The binder, a nanobody, covered a patch of helices and neighbouring loops on a bacterial HEPN AbiU2-like domain-containing protein, a surface that mixed hydrophobic and charged side chains.

Target sequence: MENFIKANLIRSDLVEIDRQLSEGFRHDMSTMLLVKQAFLTITNLVDFELTIRRLYKKHPQLSAKYKNNAKNYDFSKYLRNKFVGHIKPELITKAIEWKPELRYSLNSVDDQKMMYVFNLFVLETAINSYVAQDGKHKVFESETDLVYPPDFKRFLMYLETTIRSAMQFLDELCAALGEAIEKPIPQEQKLEYWQKAGETKFDFIKK

Starting nanobody: DVQLVESGGGLVQPGGSLRLSCAASESIAGIRTLAWYRQGPGEQRELVAVIKRSGDTYYADSVKGRFTISRDNAKNMVYLLMSNLRPEDTAVYYCNRGFFGPWGQGTQVTVSS

Structure prediction before any mutation:
Amino acid sequence: MENFIKANLIRSDLVEIDRQLSEGFRHDMSTMLLVKQAFLTITNLVDFELTIRRLYKKHPQLSAKYKNNAKNYDFSKYLRNKFVGHIKPELITKAIEWKPELRYSLNSVDDQKMMYVFNLFVLETAINSYVAQDGKHKVFESETDLVYPPDFKRFLMYLETTIRSAMQFLDELCAALGEAIEKPIPQEQKLEYWQKAGETKFDFIKK
Amino acid sequence: DVQLVESGGGLVQPGGSLRLSCAASESIAGIRTLAWYRQGPGEQRELVAVIKRSGDTYYADSVKGRFTISRDNAKNMVYLLMSNLRPEDTAVYYCNRGFFGPWGQGTQVTVSS
Repeated sequence: MENFIKANLIRSDLVEIDRQLSEGFRHDMSTMLLVKQAFLTITNLVDFELTIRRLYKKHPQLSAKYKNNAKNYDFSKYLRNKFVGHIKPELITKAIEWKPELRYSLNSVDDQKMMYVFNLFVLETAINSYVAQDGKHKVFESETDLVYPPDFKRFLMYLETTIRSAMQFLDELCAALGEAIEKPIPQEQKLEYWQKAGETKFDFIKK
Repeated sequence: DVQLVESGGGLVQPGGSLRLSCAASESIAGIRTLAWYRQGPGEQRELVAVIKRSGDTYYADSVKGRFTISRDNAKNMVYLLMSNLRPEDTAVYYCNRGFFGPWGQGTQVTVSS
């Protein structure tokens, strides 16, 4: 039951992320937050997959489906660690080194459109740091410039492929986990009762 | 700081050609992306062409097949060769490193019969 619920929680996040991104990629902070959430959710998948591998004995096709996309998932986990988790000083220093023009926009940090662009350049720096010893990018085989439209499209295609392949894997994983635990005792839940009980204005405590 | 100075604009008849130049004050070899933008009267600035340090190029649909961007890292120069010019190409043309940074004064291109 725990694994079935966990798999569905991860799957539900990806379903909603895919739905919103499929409406069109907007150059704004709300879309950047979806991208960050996608990296975090794929990381949750990567870590969870380590704990359910015994299931592959009965479901070897799941192992193959995961392995076909593992390179993409590992890249998302790397991006989550570098770009979303701890914003490490080394990443910012490298972003300024590679894009020194960022300093001309430091007085615009109250502008959310400008902060989207700062996020985009920091993301680009993280992408371009994911290189093999020969200097080639581990996923794209060449460096990425997100203001270069073909490179931006390549990144969006990577993101779409990663999210949708993860959803397909989780569809099959949830079905496999559900077979082991399905005990149909019909129970009706009235979500409107919970919603009414949960309607409380949240007040922040001042420092 | 790398300064980018545009030149080579002028008045030209429809169907004519111009070559714009962008002189850099320092080496451009480490600059990942260099681009030409343009801004017509009362219009927003728009991307025209991009060149990566790899040599890969991109063009806006409105200029594809007519304009050629190039970079010469040894001379610290970026070029925009414009052919088959049309009245709608009339604009101030700017050279820049990606999206940000200080914008130069640009170079005026006027296509008029």

Nothing was measured in a lab: the structures and outcomes were all computed predictions. Numbering ran sequentially along each chain, not by an antibody scheme. Each variant was built on the best sequence so far, the working design.

## Variant 1: R97->F

R97 in CDR3 lay against target P100 and E101, forming a salt bridge with the latter. With phenylalanine there, the predicted verdict was improvement, and the swap was kept. F97 met target E101 and Y104, binder I31 reached E101 too, and binder R53 lost its salt bridge to target E143. Placing a ring beside the tyrosine probably outweighed the lost charge pairs.

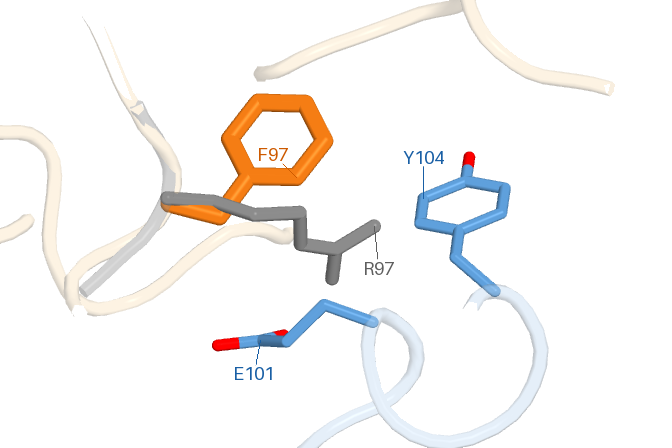
R97->F beside target E101 and Y104, with the old side chain gray, the new one orange and target residues blue. Throughout, dashed lines are the polar contacts of just the one model drawn; a bond that most other predictions lack is treated as absent in the text.

## Variant 2: Y58->I

Y58 in CDR2 rested on target Y148, P149 and P150. The isoleucine variant was predicted to engage far less strongly than the working design and was dropped. It could not be placed reliably, but a short, branched chain plausibly covered the prolines less well than a flat ring.

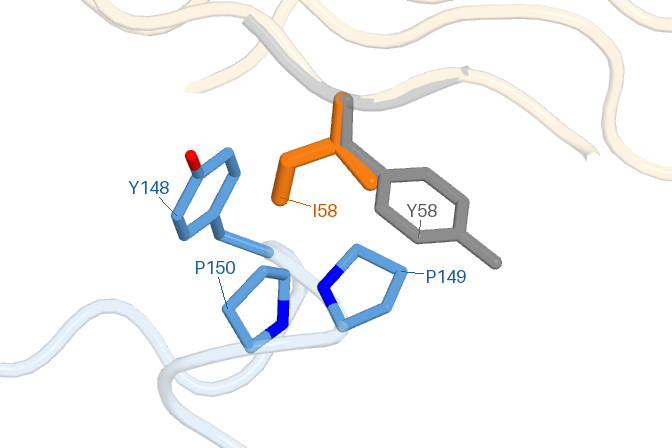
Y58->I laid onto the earlier pose, with target Y148, P149 and P150.

## Variant 3: Y58->H/F97->R

Binder Y58 covered target Y148 through P150, and binder F97 touched target E101 and Y104. The modelled interaction lost much of its strength, so neither swap stayed. No dependable pose emerged, and the smaller, polar ring's effect could not be separated from the return to arginine.

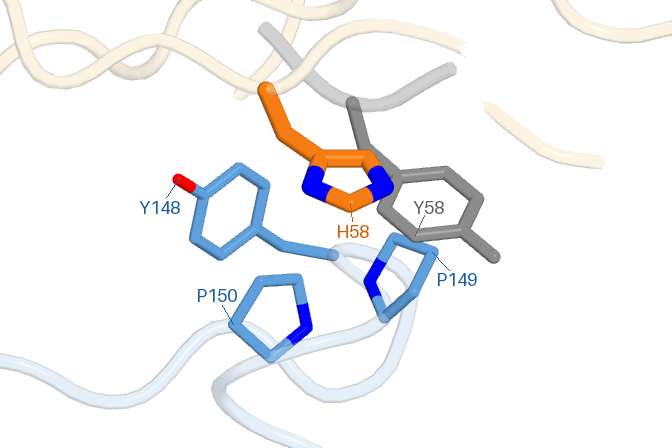
Y58->H beside target Y148, P149 and P150.

## Variant 4: F100->Y

F100 in CDR3 nestled among target E101, L102, S105, M114, V117 and F121. The prediction for tyrosine: essentially no change in binding, so F100 stayed. Y100 retained only target M114 and V117, while binder F99 picked up target Y116, perhaps in compensation.

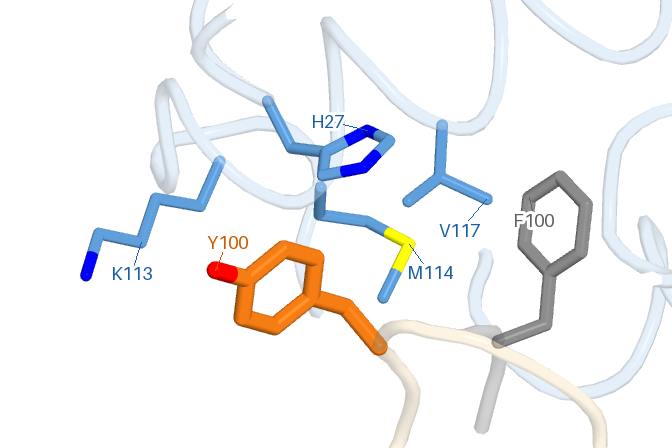
F100->Y with target H27, K113, M114 and V117.

## Variant 5: Y58->M

Methionine replaced the binder ring lying on target Y148, P149 and P150. This weakened predicted binding and was discarded. M58 reached the same residues, while binder F99 gained target Y116 and binder F100 lost target L102. A flexible chain apparently could not substitute for an aromatic face.

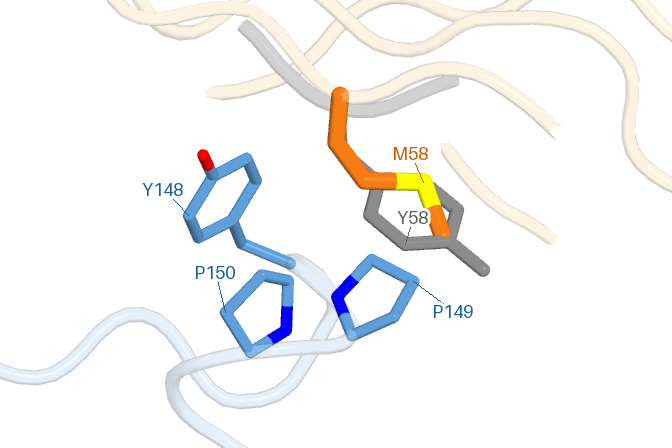
Y58->M against target Y148, P149 and P150.

## Variant 6: T57->P

T57 in CDR2 hydrogen-bonded through its backbone to target Y148. With proline introduced, the computed verdict was no real change, and threonine stayed. The backbone bond survived, suggesting that the side chain mattered little.

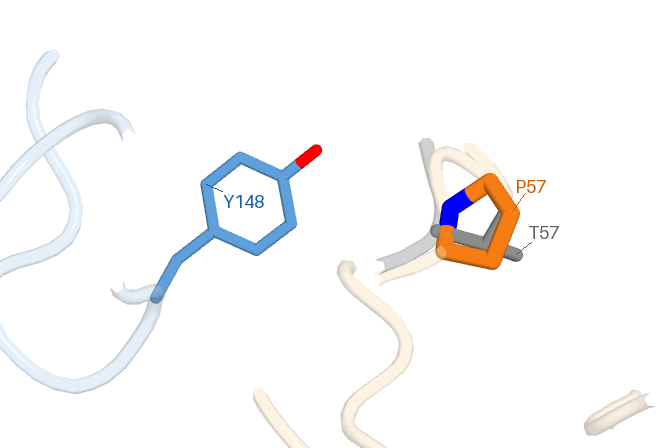
T57->P next to target Y148.

## Variant 7: T57->I/Y58->W

Binder T57 supplied that backbone bond, and Y58 sat on target Y148, P149 and P150. This variant was predicted to engage more strongly than the working design, and both swaps were carried forward. I57 only grazed target Y148, whereas W58 kept the tyrosine's partners. The broader ring was the likelier contributor, since aromatic faces stack well on prolines, but neither swap was tried alone.

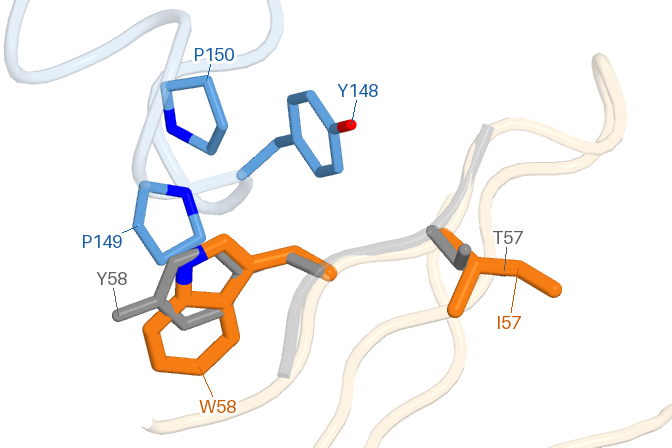
T57->I/Y58->W with target Y148, P149 and P150.

## Variant 8: K52->F

K52 in CDR2 leaned on target Y148 and formed a salt bridge with target D151. With phenylalanine, the predicted interaction weakened sharply, and the swap was rejected. There was no trustworthy pose to inspect, so crowding by the rigid ring remained only a guess.

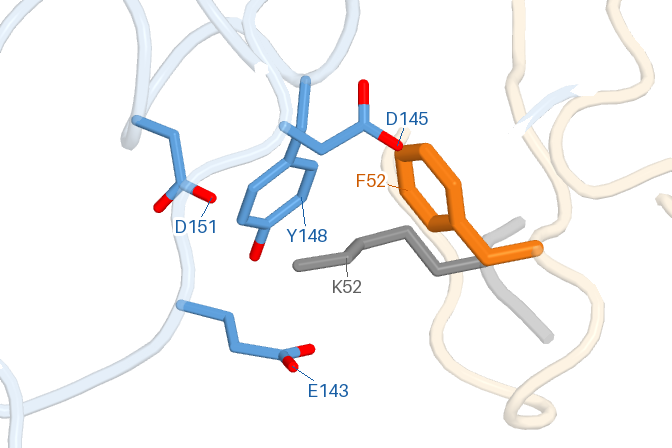
K52->F among target E143, D145, Y148 and D151.

## Variant 9: W58->A

Binder W58 spanned target Y148, P149 and P150. The computed result for alanine: a far worse binder, so tryptophan stayed. A58 still touched target Y148 and P150 but missed P149, consistent with this loop needing broad coverage.

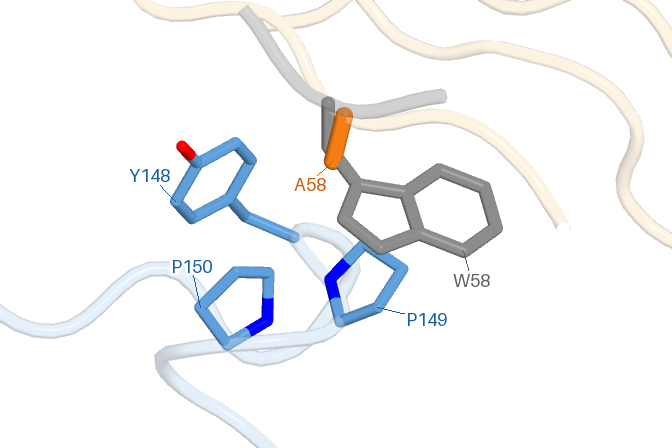
W58->A facing target Y148, P149 and P150.

## Variant 10: T33->I

T33 in CDR1 hydrogen-bonded to target K99 and D145 and touched V147. Isoleucine left predicted binding about unchanged and was not adopted. I33 lay against target D145 and V147 without those bonds, while binder R32 and K52 gained salt bridges to D145 that may have offset the loss.

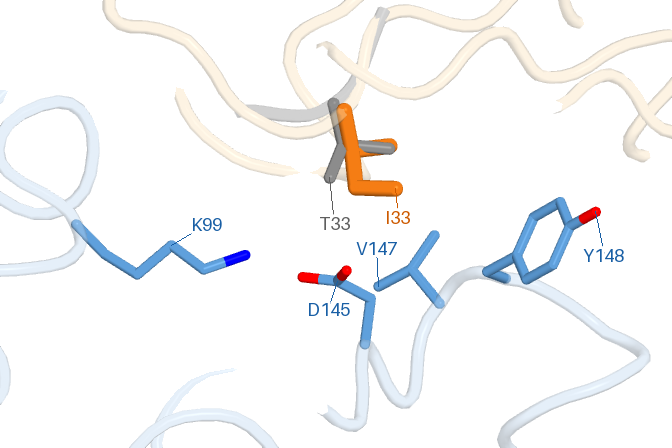
T33->I with target K99, D145, V147 and Y148.

## Variant 11: F99->W

F99 in CDR3 contacted target V117. With tryptophan in place, the predicted verdict was much the same binding, so F99 remained. W99 met the same valine, and its extra bulk seemed to find nothing more to hold.

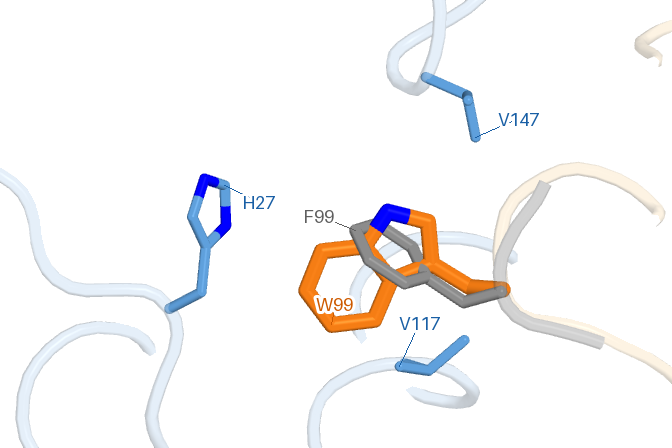
F99->W near target H27, V117 and V147.

## Variant 12: K52->I

Binder K52 still touched target Y148 and paired with D151. The isoleucine variant was modelled as engaging more strongly and became the working design. I52 sat against target D145 and Y148, binder R53 regained its salt bridge to target E143, and binder V50 lost target Y148. Both isoleucine and phenylalanine removed the charge, so their opposite outcomes probably reflected shape, with the compact chain fitting better.

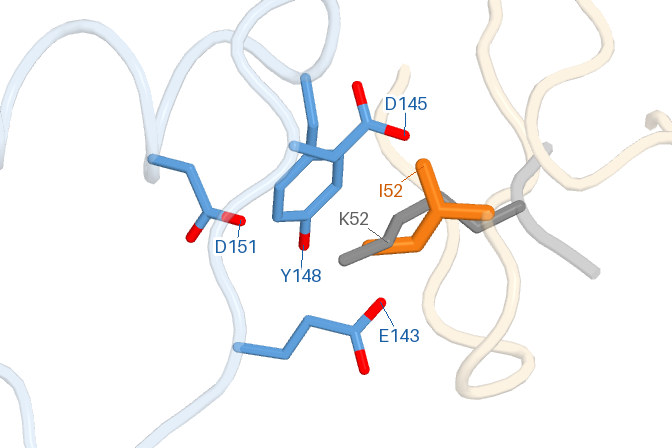
K52->I among target E143, D145, Y148 and D151.

## Variant 13: T33->S/I57->L

Binder T33 hydrogen-bonded to target K99 and D145 and pressed against D145 and V147, while binder I57 just brushed target Y148. The computed interaction lost strength, and the pair was dropped. S33 kept the hydrogen bonds and the valine contact but no longer packed against target D145, and L57 stayed marginal. Threonine's missing methyl may have been responsible, though the leucine could not be ruled out.

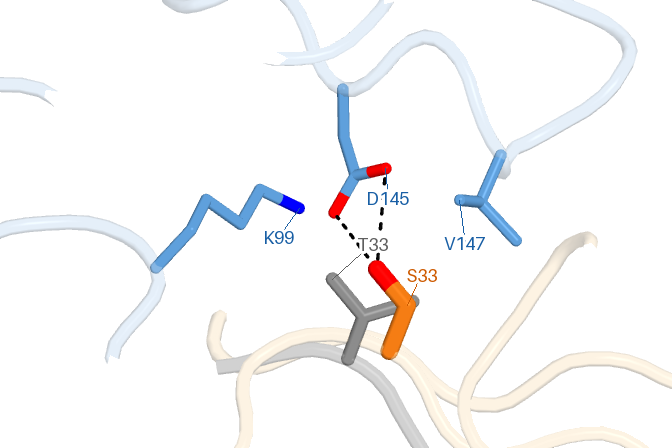
T33->S beside target K99, D145 and V147.

## Variant 14: F97->N

Binder F97 rested against target E101 and Y104. The prediction for asparagine: a much worse binder, which was set aside. N97 kept only target E101, and binder E26 lost its hydrogen bond to target Y104. Binder F99 traded target V147 for E101, L102 and F121, while binder F100 lost target E101. The ring may therefore have both covered the tyrosine and organized CDR3.

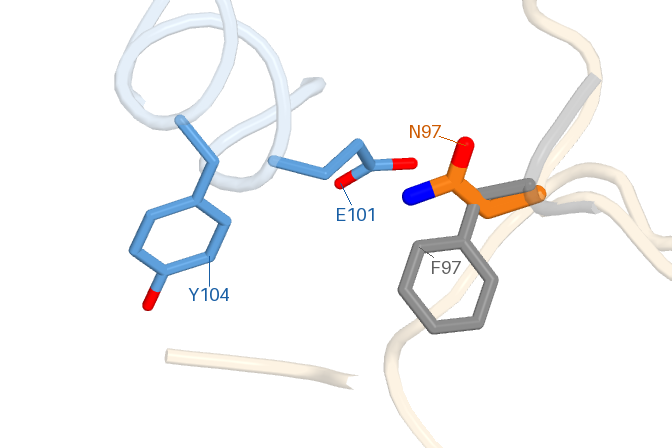
F97->N with target E101 and Y104.

## Variant 15: R53->N/F97->L

R53 in CDR2 paired with target E143, and binder F97 bridged target E101 and Y104. Together the swaps weakened predicted binding and were not kept. N53 made no lasting contact, and L97 held only target Y104. Binder R32 gave up its bond to the target W98 backbone, gained a backbone hydrogen bond to target E101 and a salt bridge to E124, and approached the like-charged K99. Losing either the original charge pair or the ring could have hurt.

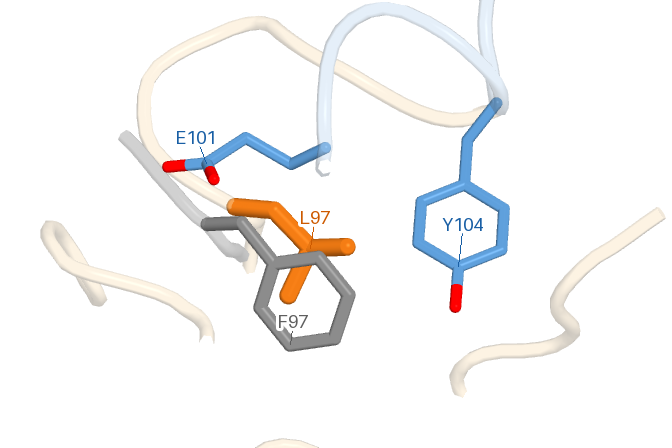
F97->L beside target E101 and Y104.

## Variant 16: F100->P

Binder F100 now lay among target E101, L102, V117, F118 and F121. With proline, the modelled verdict was impairment, so phenylalanine stayed. The proline reached only target V117, although binder F99 gained target F121. It was probably too small for this largely hydrophobic patch.

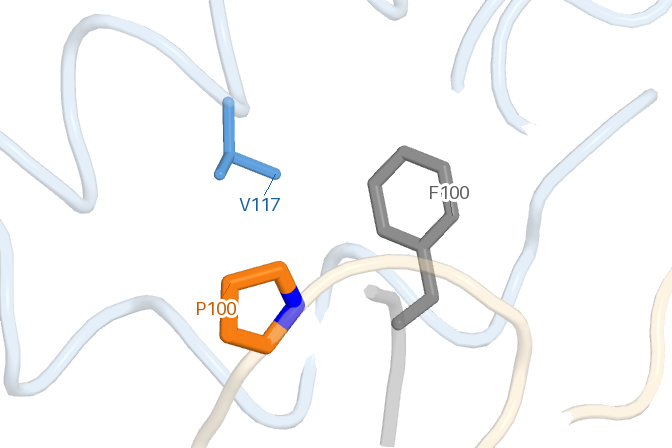
F100->P next to target V117.

## What the target favored

The best design was variant 12, carrying K52->I/T57->I/Y58->W/R97->F. It was predicted to bind far better than the start, with a confidently modelled interface.

Final sequence: DVQLVESGGGLVQPGGSLRLSCAASESIAGIRTLAWYRQGPGEQRELVAVIIRSGDIWYADSVKGRFTISRDNAKNMVYLLMSNLRPEDTAVYYCNFGFFGPWGQGTQVTVSS

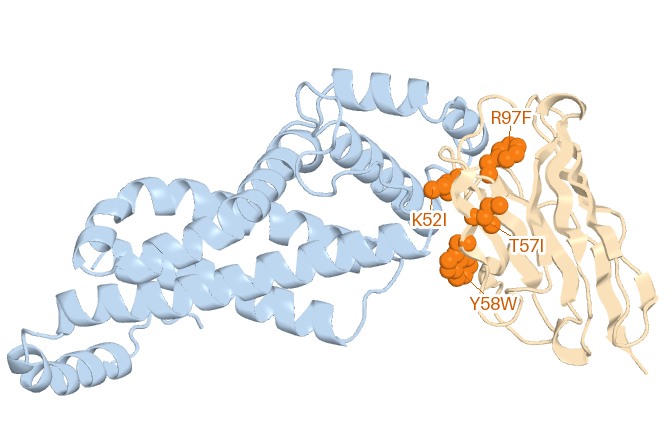
The final complex, with the target pale blue, the binder pale orange and side chains changed from the start as orange spheres.

The predictions favored aromatic rings at three binder positions: a broad one at 58 over target Y148, P149 and P150, phenylalanine at 97 against target E101 and Y104, and phenylalanine or tyrosine at 100 on the helical patch around target V117. Binder position 52 did best with compact, hydrophobic isoleucine. Binder T33 and R53 supplied polar contacts, although isoleucine served about as well at 33, and positions 57 and 99 tolerated some change.

The predictions argued against aliphatic replacements at 58, arginine or asparagine at 97, proline at 100 and phenylalanine at 52. Well-fitted hydrophobic side chains were favored even at the cost of the salt bridges at 52 and 97.